# Side-chain substitutions in a minibinder against a bacterial DNA repair methyltransferase

The target was a bacterial methylated-DNA--protein-cysteine methyltransferase, and the starting binder was a helical miniprotein of 83 residues.

Target sequence: MASPFTQKIIETIRAIPEGSVTTYGRVAALAGNRRGARQVARVLHTSSRTENLPWHRVINREGRISLGELQGYDEQKRLLQAEGVRFDETDRIDLERFGWPPFDPMVTGA

Starting binder sequence: QNKKLTKEEYIINFGIFYKGYFESEEFLSYSKKEKLKLIKEAKKEIKKEYKEYESIDDKKKSKEILNKILEEFDKLEKEVENQ

In silico complex, binder last:
């Protein structure tokens, strides 16, 4: 059986709405462990297809697809574009517009 | 439906998502030493998973992908070393 934290990660990724994106750290925080971004990456790596997860909706904190310059990563971009997510000229997604949950700088603090 | 990933897909997914982790606020908050340790551990892990992932697909292509991902992690390691 998957750990409770792993189950929460799966539930969190599944809850990302169509046309929205989030980050590895936001998934970890919502799943109950702000220091769990490594496990988020592991779940995406090992379980996305078996759990039918919208893995394409998880991007890095800069609003970018990781390793987007390697062949084979066009699939994530195409999936997001099909959902109405827009990339700017530098291949960044506007996290204020497309980010989930909606960003609140007073909540996240610096 | 639930399909087993090809070896190529499995190795690509490792690269994508662990690179995304290395770009996370969590990873970036670590000391230089901890960052280097985590990158070295990831390189060991992908090599182990490459050897252990059973698949009937073309191993030549999955090896090429493995090497490209290791090169990307090597670049990241050098960037951290130079911080």
């Amino acid at each position: 059986m998957a750990s409770p934290f792993t189950q929460k990660i799966i539930e969190t990724i599944r809850a990302i709405p169509e046309g929205s994106v989030t980050t590895y750290g936001r998934v970890a925080a919502l799943a109950g462990n702000r220091r769990g971004a490594r496990q988020v990456a592991r779940v995406l790596h090992t379980s996305s297809r078996t759990e039918n997860l919208p893995w394409h909706r998880v991007i890095n904190r800069e609003g970018r697809i990781s390793l987007g310059e390697l062949q084979g990563y066009d699939e994530q971009k195409r999936l997001l574009q099909a959902e109405g997510v827009r990339f700017d000229e530098t291949d960044r997604i506007d996290l204020e517009r497309f980010g989930w949950p909606p960003f609140d700088p007073m909540v996240t603090g610096a | 439906q639930n399909k087993k990933l090809t070896k190529e897909e499995y190795i690509i997914n490792f690269g994508i998502f662990y690179k995304g982790y290395f770009e996370s606020e969590e990873f970036l908050s670590y000391s230089k030493k901890e960052k280097l340790k985590l990158i070295k551990e990831a390189k060991k892990e992908i090599k182990k998973e490459y050897k252990e992932y059973e698949s009937i697909d073309d191993k030549k292509k999955s090896k090429e992908i493995l090497n490209k991902i290791l090169e990307e992690f090597d670049k990241l390691e050098k960037e951290v070393e130079n911080q």

The site on the target combined a largely hydrophobic patch (Tyr24, Ala41, Leu44, His45 and Trp55), several arginines (including Arg35, Arg38 and Arg49) and a loop running from Asn60 to Leu70. All structures and binding outcomes described here were computational estimates, and none was measured. Each design was built from and compared with the baseline, meaning the best design up to that point. Substituted residues always belong to the binder.

## The hydrophobic patch and its surroundings

The first design carried phenylalanine in place of Tyr10, which lay against target His45 and hydrogen-bonded to it through the backbone. This variant was predicted to lose much of its affinity. Phenylalanine kept both interactions, so the contacts did not explain the cost of removing the hydroxyl group.

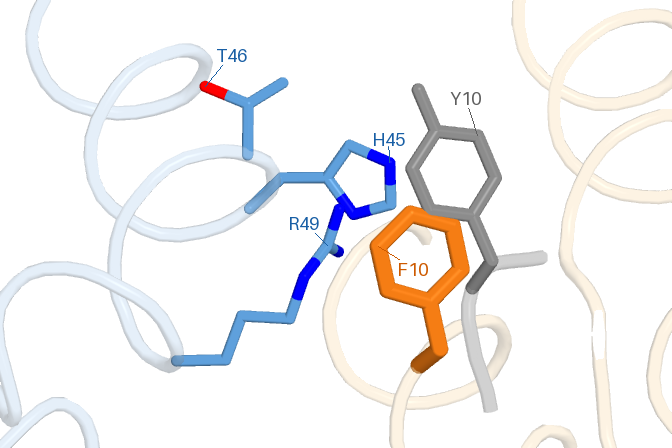
Phenylalanine (orange) in place of Tyr10 (gray), with target His45, Thr46 and Arg49 (blue). Here and below, any dashes link polar atoms that lie close in one sampled model; a bond that most other predictions lack is treated as absent in the text.

Phenylalanine in place of Tyr10 was next paired with methionine in place of Gly20, whose backbone hydrogen-bonded to target Ser66. The computed result was far poorer binding. The binder could not be placed reliably on the target. Methionine may have crowded the loop, but the substitution at position 10 had already been damaging alone.

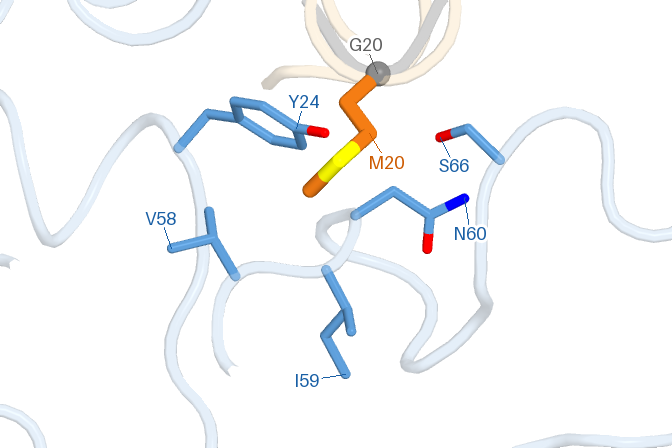
Methionine in place of Gly20, overlaid on the earlier pose, with target Tyr24, Asn60 and Ser66.

Another design had lysine in place of Asn2, which contacted target Thr50, and methionine in place of Phe17, whose ring lay across the hydrophobic patch. According to the structural model, the pair greatly decreased binding. No dependable bound arrangement emerged. Loss of the ring was a plausible cause, although the substitutions were not separated.

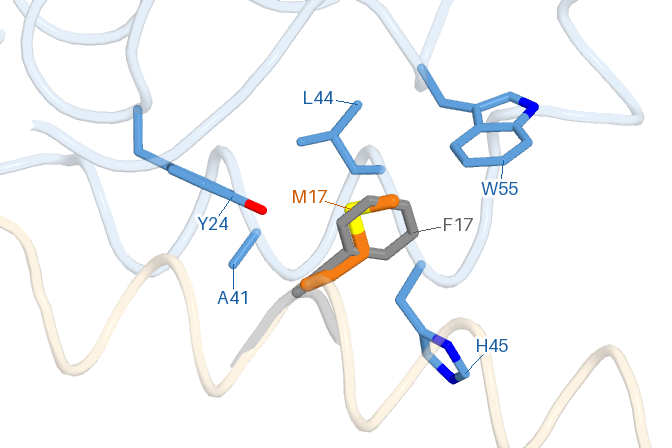
Methionine in place of Phe17, with target Tyr24, Ala41, Leu44, His45 and Trp55.

Phenylalanine in place of Tyr10 was then combined with phenylalanine in place of Tyr18, which grazed the target helix from Arg38 to His45, and lysine in place of Leu28, which rested on target Arg61. Together they likely made the binder neither tighter nor looser, and the starting design remained the baseline. Phe18 met target Arg42, Lys28 formed a salt bridge with target Glu62, and the backbone of binder Phe14 hydrogen-bonded to target His45. These gains may have offset the cost of Phe10.

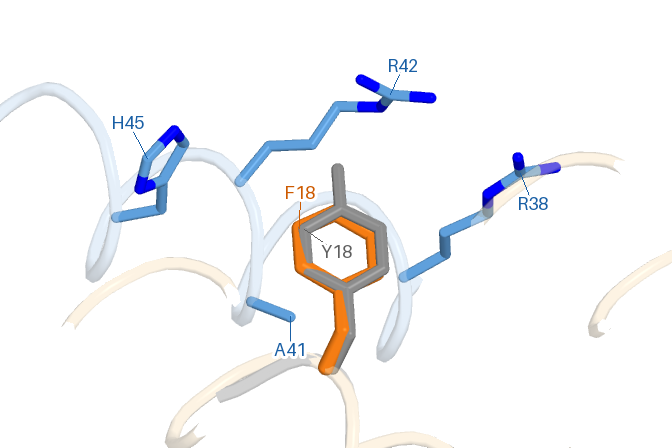
Phenylalanine in place of Tyr18, with target Arg38, Ala41, Arg42 and His45.

The next design put aspartate in place of Leu5, which leaned on target Arg49, and asparagine in place of Tyr10, beside target His45. It performed better than the baseline in the prediction and was carried forward. Asp5 formed a salt bridge with target Arg49, while Asn10 only brushed target His45, against which binder Glu49 now settled. Either the charge pairing or the rearrangement around the histidine could have helped.

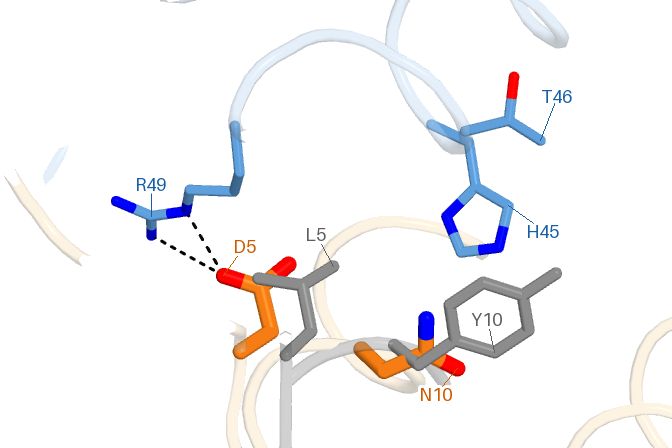
Aspartate in place of Leu5 and asparagine in place of Tyr10, with target His45, Thr46 and Arg49.

Arginine was then introduced in place of Asn13, which had only marginal contact with target His45 and Arg49. The variant was expected to bind more tightly and became the baseline. Arg13 lay against target Trp55 and formed a salt bridge with target Glu75, while binder Asn10 replaced binder Glu49 in hydrogen bonding to target His45. The long, positive side chain probably helped by reaching partners unavailable to asparagine.

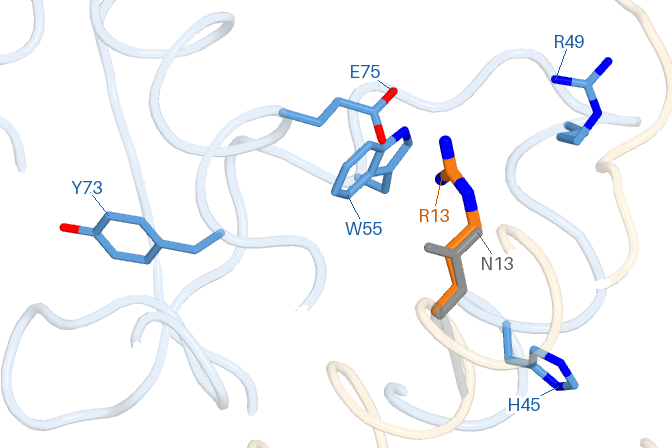
Arginine in place of Asn13, with target His45, Arg49, Trp55 and Glu75.

## The flanking loops and arginines

One design combined arginine in place of Lys4 with methionine in place of Ile69, residues that skimmed target Arg49 and Leu67, respectively. It suffered a large loss of predicted affinity. Arg4 remained peripheral and Met69 reached target Leu70, and neither contact accounted for the loss.

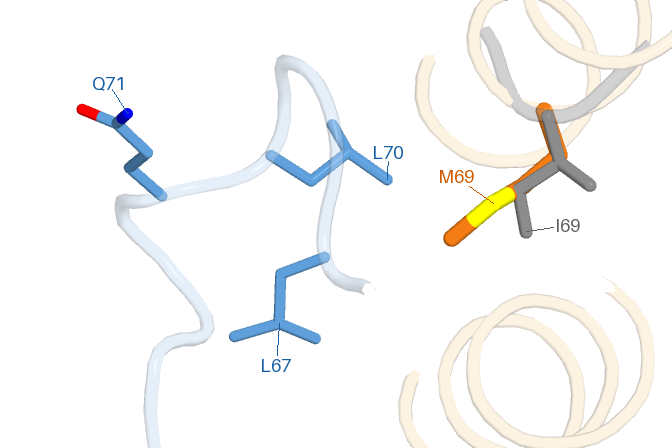
Methionine in place of Ile69, with target Leu67, Leu70 and Gln71.

The following design carried leucine in place of Asp5, aspartate in place of Glu26 and glycine in place of Ser55. Asp5 had paired with target Arg49, and Ser55 had no persistent contact. Glu26 had touched target Arg35 and Ala37 and hydrogen-bonded to the target backbone at Gly36 and Ala37. The modelled outcome was improved binding, and all three substitutions entered the baseline.

Asp26 gained a salt bridge with target Arg35 and kept the bond to Ala37, whereas the restored Leu5 gave up the bridge to target Arg49. The shorter acid may have fitted this loop better, although its contribution was not isolated.

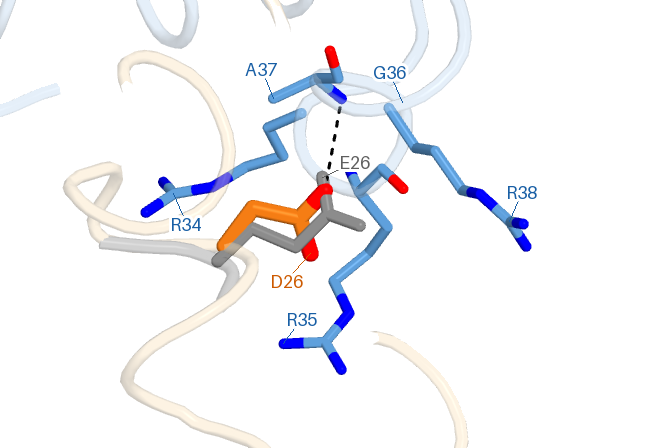
Aspartate in place of Glu26, with target Arg35, Gly36 and Ala37.

Leucine in place of Ile46, which had no lasting target contact, was tested with valine in place of both Ile69 and Glu72. Ile69 had grazed target Leu67 and Leu70, and Glu72 had rested on Leu67 near the like charge of target Glu69. The model indicated essentially unaffected binding, and the baseline stood. Val72 kept the contact with target Leu67, joined by binder Ile16, so relieving the possible repulsion brought no evident benefit in this combination.

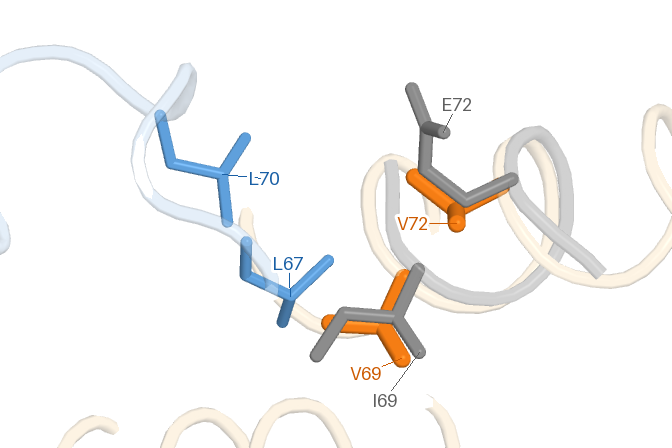
Valine in place of both Glu72 and Ile69, with target Leu67 and Leu70.

Next came tryptophan in place of Tyr21, which lay against target Ala37 and Arg38, and leucine in place of Glu23, which hydrogen-bonded to target Asn60 and Ser66. The binder was predicted to be neither tighter nor looser, and the pair was not retained. Trp21 preserved the tyrosine's packing. Leu23 lost the side-chain hydrogen bonds but still touched target Asn60 and kept a backbone bond to target Arg61, which may have sufficed here.

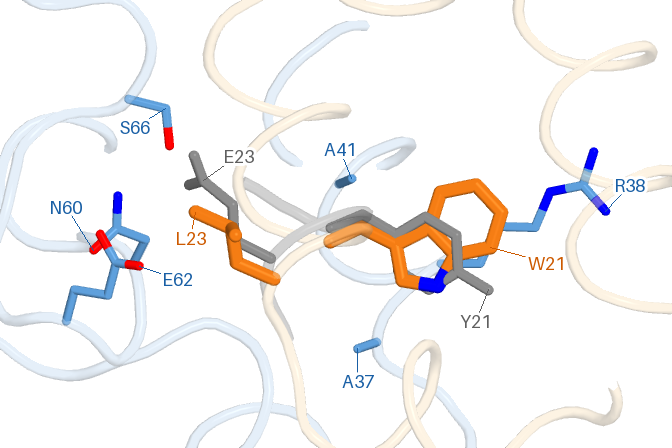
Leucine in place of Glu23 and tryptophan in place of Tyr21, with target Ala37, Arg38, Asn60 and Ser66.

Glutamate in place of Tyr21 altered the same contact with target Ala37 and Arg38. In the calculation, this variant performed far worse than the baseline. Although Glu21 formed a salt bridge with target Arg38, binder Asp26 lost its bridge to target Arg35 and its packing against Ala37. An aromatic ring at position 21 seemed to seat this region better than an additional charge did.

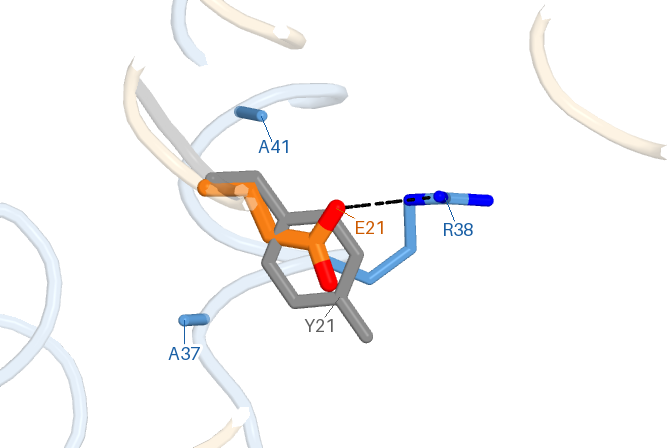
Glutamate in place of Tyr21, with target Ala37, Arg38 and Ala41.

## The binding face of the first helix

Leucine was placed at the hydrophobic patch in place of Phe17, which spanned target Tyr24, Ala41, Leu44, His45 and Trp55. The variant was expected to bind far less tightly than the baseline. Its position on the target was uncertain, as in the design containing Met17. Hydrophobicity alone thus appeared insufficient, and the patch probably required the broad, flat ring.

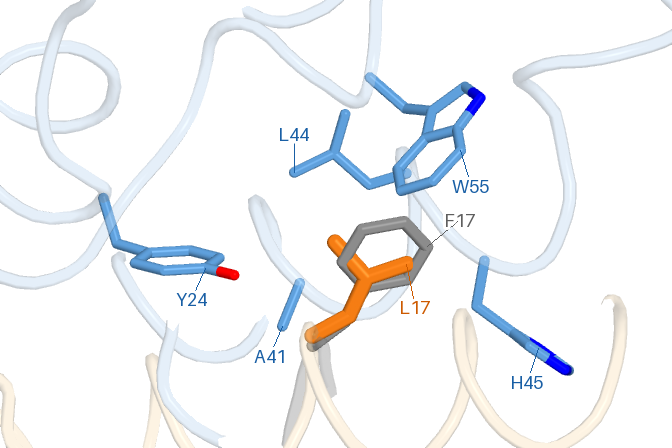
Leucine in place of Phe17, with target Tyr24, Ala41, Leu44, His45 and Trp55.

Another design had tyrosine in place of each of Ile16, Gly20 and Glu49. Ile16 had lightly touched target Tyr24, Ser66, Leu67 and Gln76, Gly20 had bonded to target Ser66, and Glu49 had rested on target His45. Predicted affinity fell sharply, and no reliable complex was obtained. Both designs that enlarged Gly20 behaved this way, suggesting limited room there, though neither changed it alone.

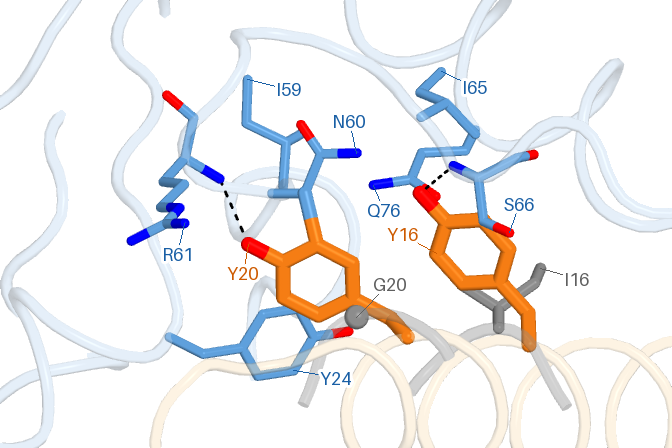
Tyrosine in place of both Ile16 and Gly20, with target Tyr24, Asn60, Ser66 and Gln76.

## The second helix and neighbouring contacts

Aspartate in place of Glu25, which skirted target Arg61, Gly109 and Ala110, was paired with valine in place of Glu72, beside target Leu67. Computed binding was about the same, and the baseline was kept. Asp25 formed a salt bridge with target Arg61, and binder Ile16, Ile69 and Val72 gathered against target Leu67, without evident net benefit.

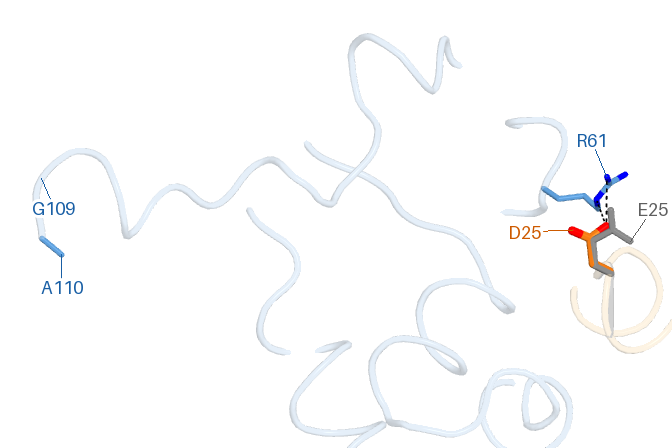
Aspartate in place of Glu25, with target Arg61, Gly109 and Ala110.

A further design carried serine in place of Phe14, leucine in place of Glu23 and glutamine in place of Glu25. Phe14 had lain against target His45, Glu23 had bonded to target Asn60, Arg61 and Ser66, and Glu25 had brushed Arg61. According to the model, binding decreased greatly. Ser14 hydrogen-bonded to target His45, but binder Asn10 no longer did, and Leu23 lacked the backbone bond to target Arg61. Because Leu23 had been tolerated in another combination, removal of the Phe14 ring was a reasonable but unproven explanation.

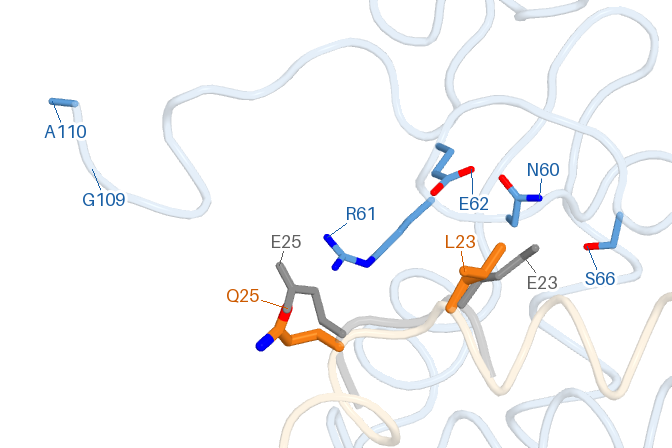
Leucine in place of Glu23 and glutamine in place of Glu25, with target Asn60, Arg61 and Ser66.

Aspartate in place of Glu25, at the fringe of target Arg61, was also examined alone. It likely left the binder neither tighter nor looser and was not adopted. The salt bridge to target Arg61 formed again, perhaps too exposed to water to contribute much.

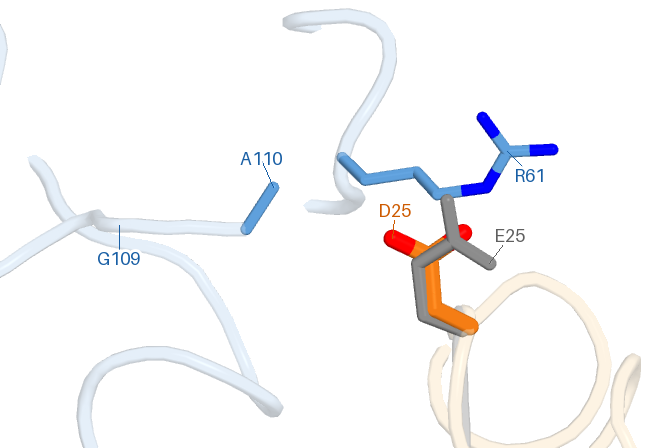
Aspartate in place of Glu25 as a single substitution, with target Arg61, Gly109 and Ala110.

Leucine was introduced in place of Asp26, which paired with target Arg35 and hydrogen-bonded to the backbone of target Ala37. The variant was predicted to perform far worse than the baseline. Leu26 still touched target Arg35 but made neither polar interaction, suggesting that the carboxylate, shared by aspartate and the original glutamate, secured the binder here.

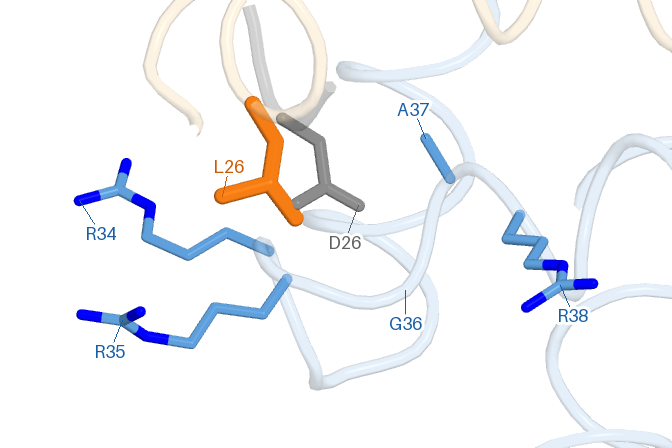
Leucine in place of Asp26, with target Arg35, Gly36 and Ala37.

## The interface as a whole

The best design overall was the baseline established when Asp26 was introduced, and its predicted binding was far better than that of the starting binder. It carried asparagine in place of Tyr10, arginine in place of Asn13, aspartate in place of Glu26 and glycine in place of Ser55.

Best binder sequence: QNKKLTKEENIIRFGIFYKGYFESEDFLSYSKKEKLKLIKEAKKEIKKEYKEYEGIDDKKKSKEILNKILEEFDKLEKEVENQ

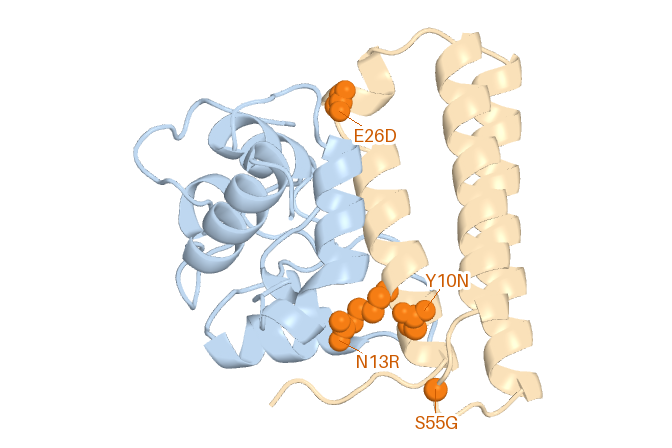
The whole final complex, with the target in pale blue, the binder in pale orange and side chains that differ from the start as orange spheres.

The predictions favored a binder with phenylalanine at position 17 on the hydrophobic patch, arginine at 13 reaching target Trp55 and Glu75, an aromatic ring at 21 against target Ala37 and Arg38, and a carboxylate at 26 beside target Arg35. On the weaker evidence of combined substitutions, they also favored Asn10 and Phe14 around target His45, and glycine at 20 against target Ser66.

They disfavored an aliphatic residue at binder position 17 or 26, glutamate at 21 and phenylalanine alone at 10. Additional salt bridges were not rewarded in themselves: one to target Arg61 made little difference, and one to target Arg38, gained at the expense of an aromatic ring, accompanied a large predicted loss.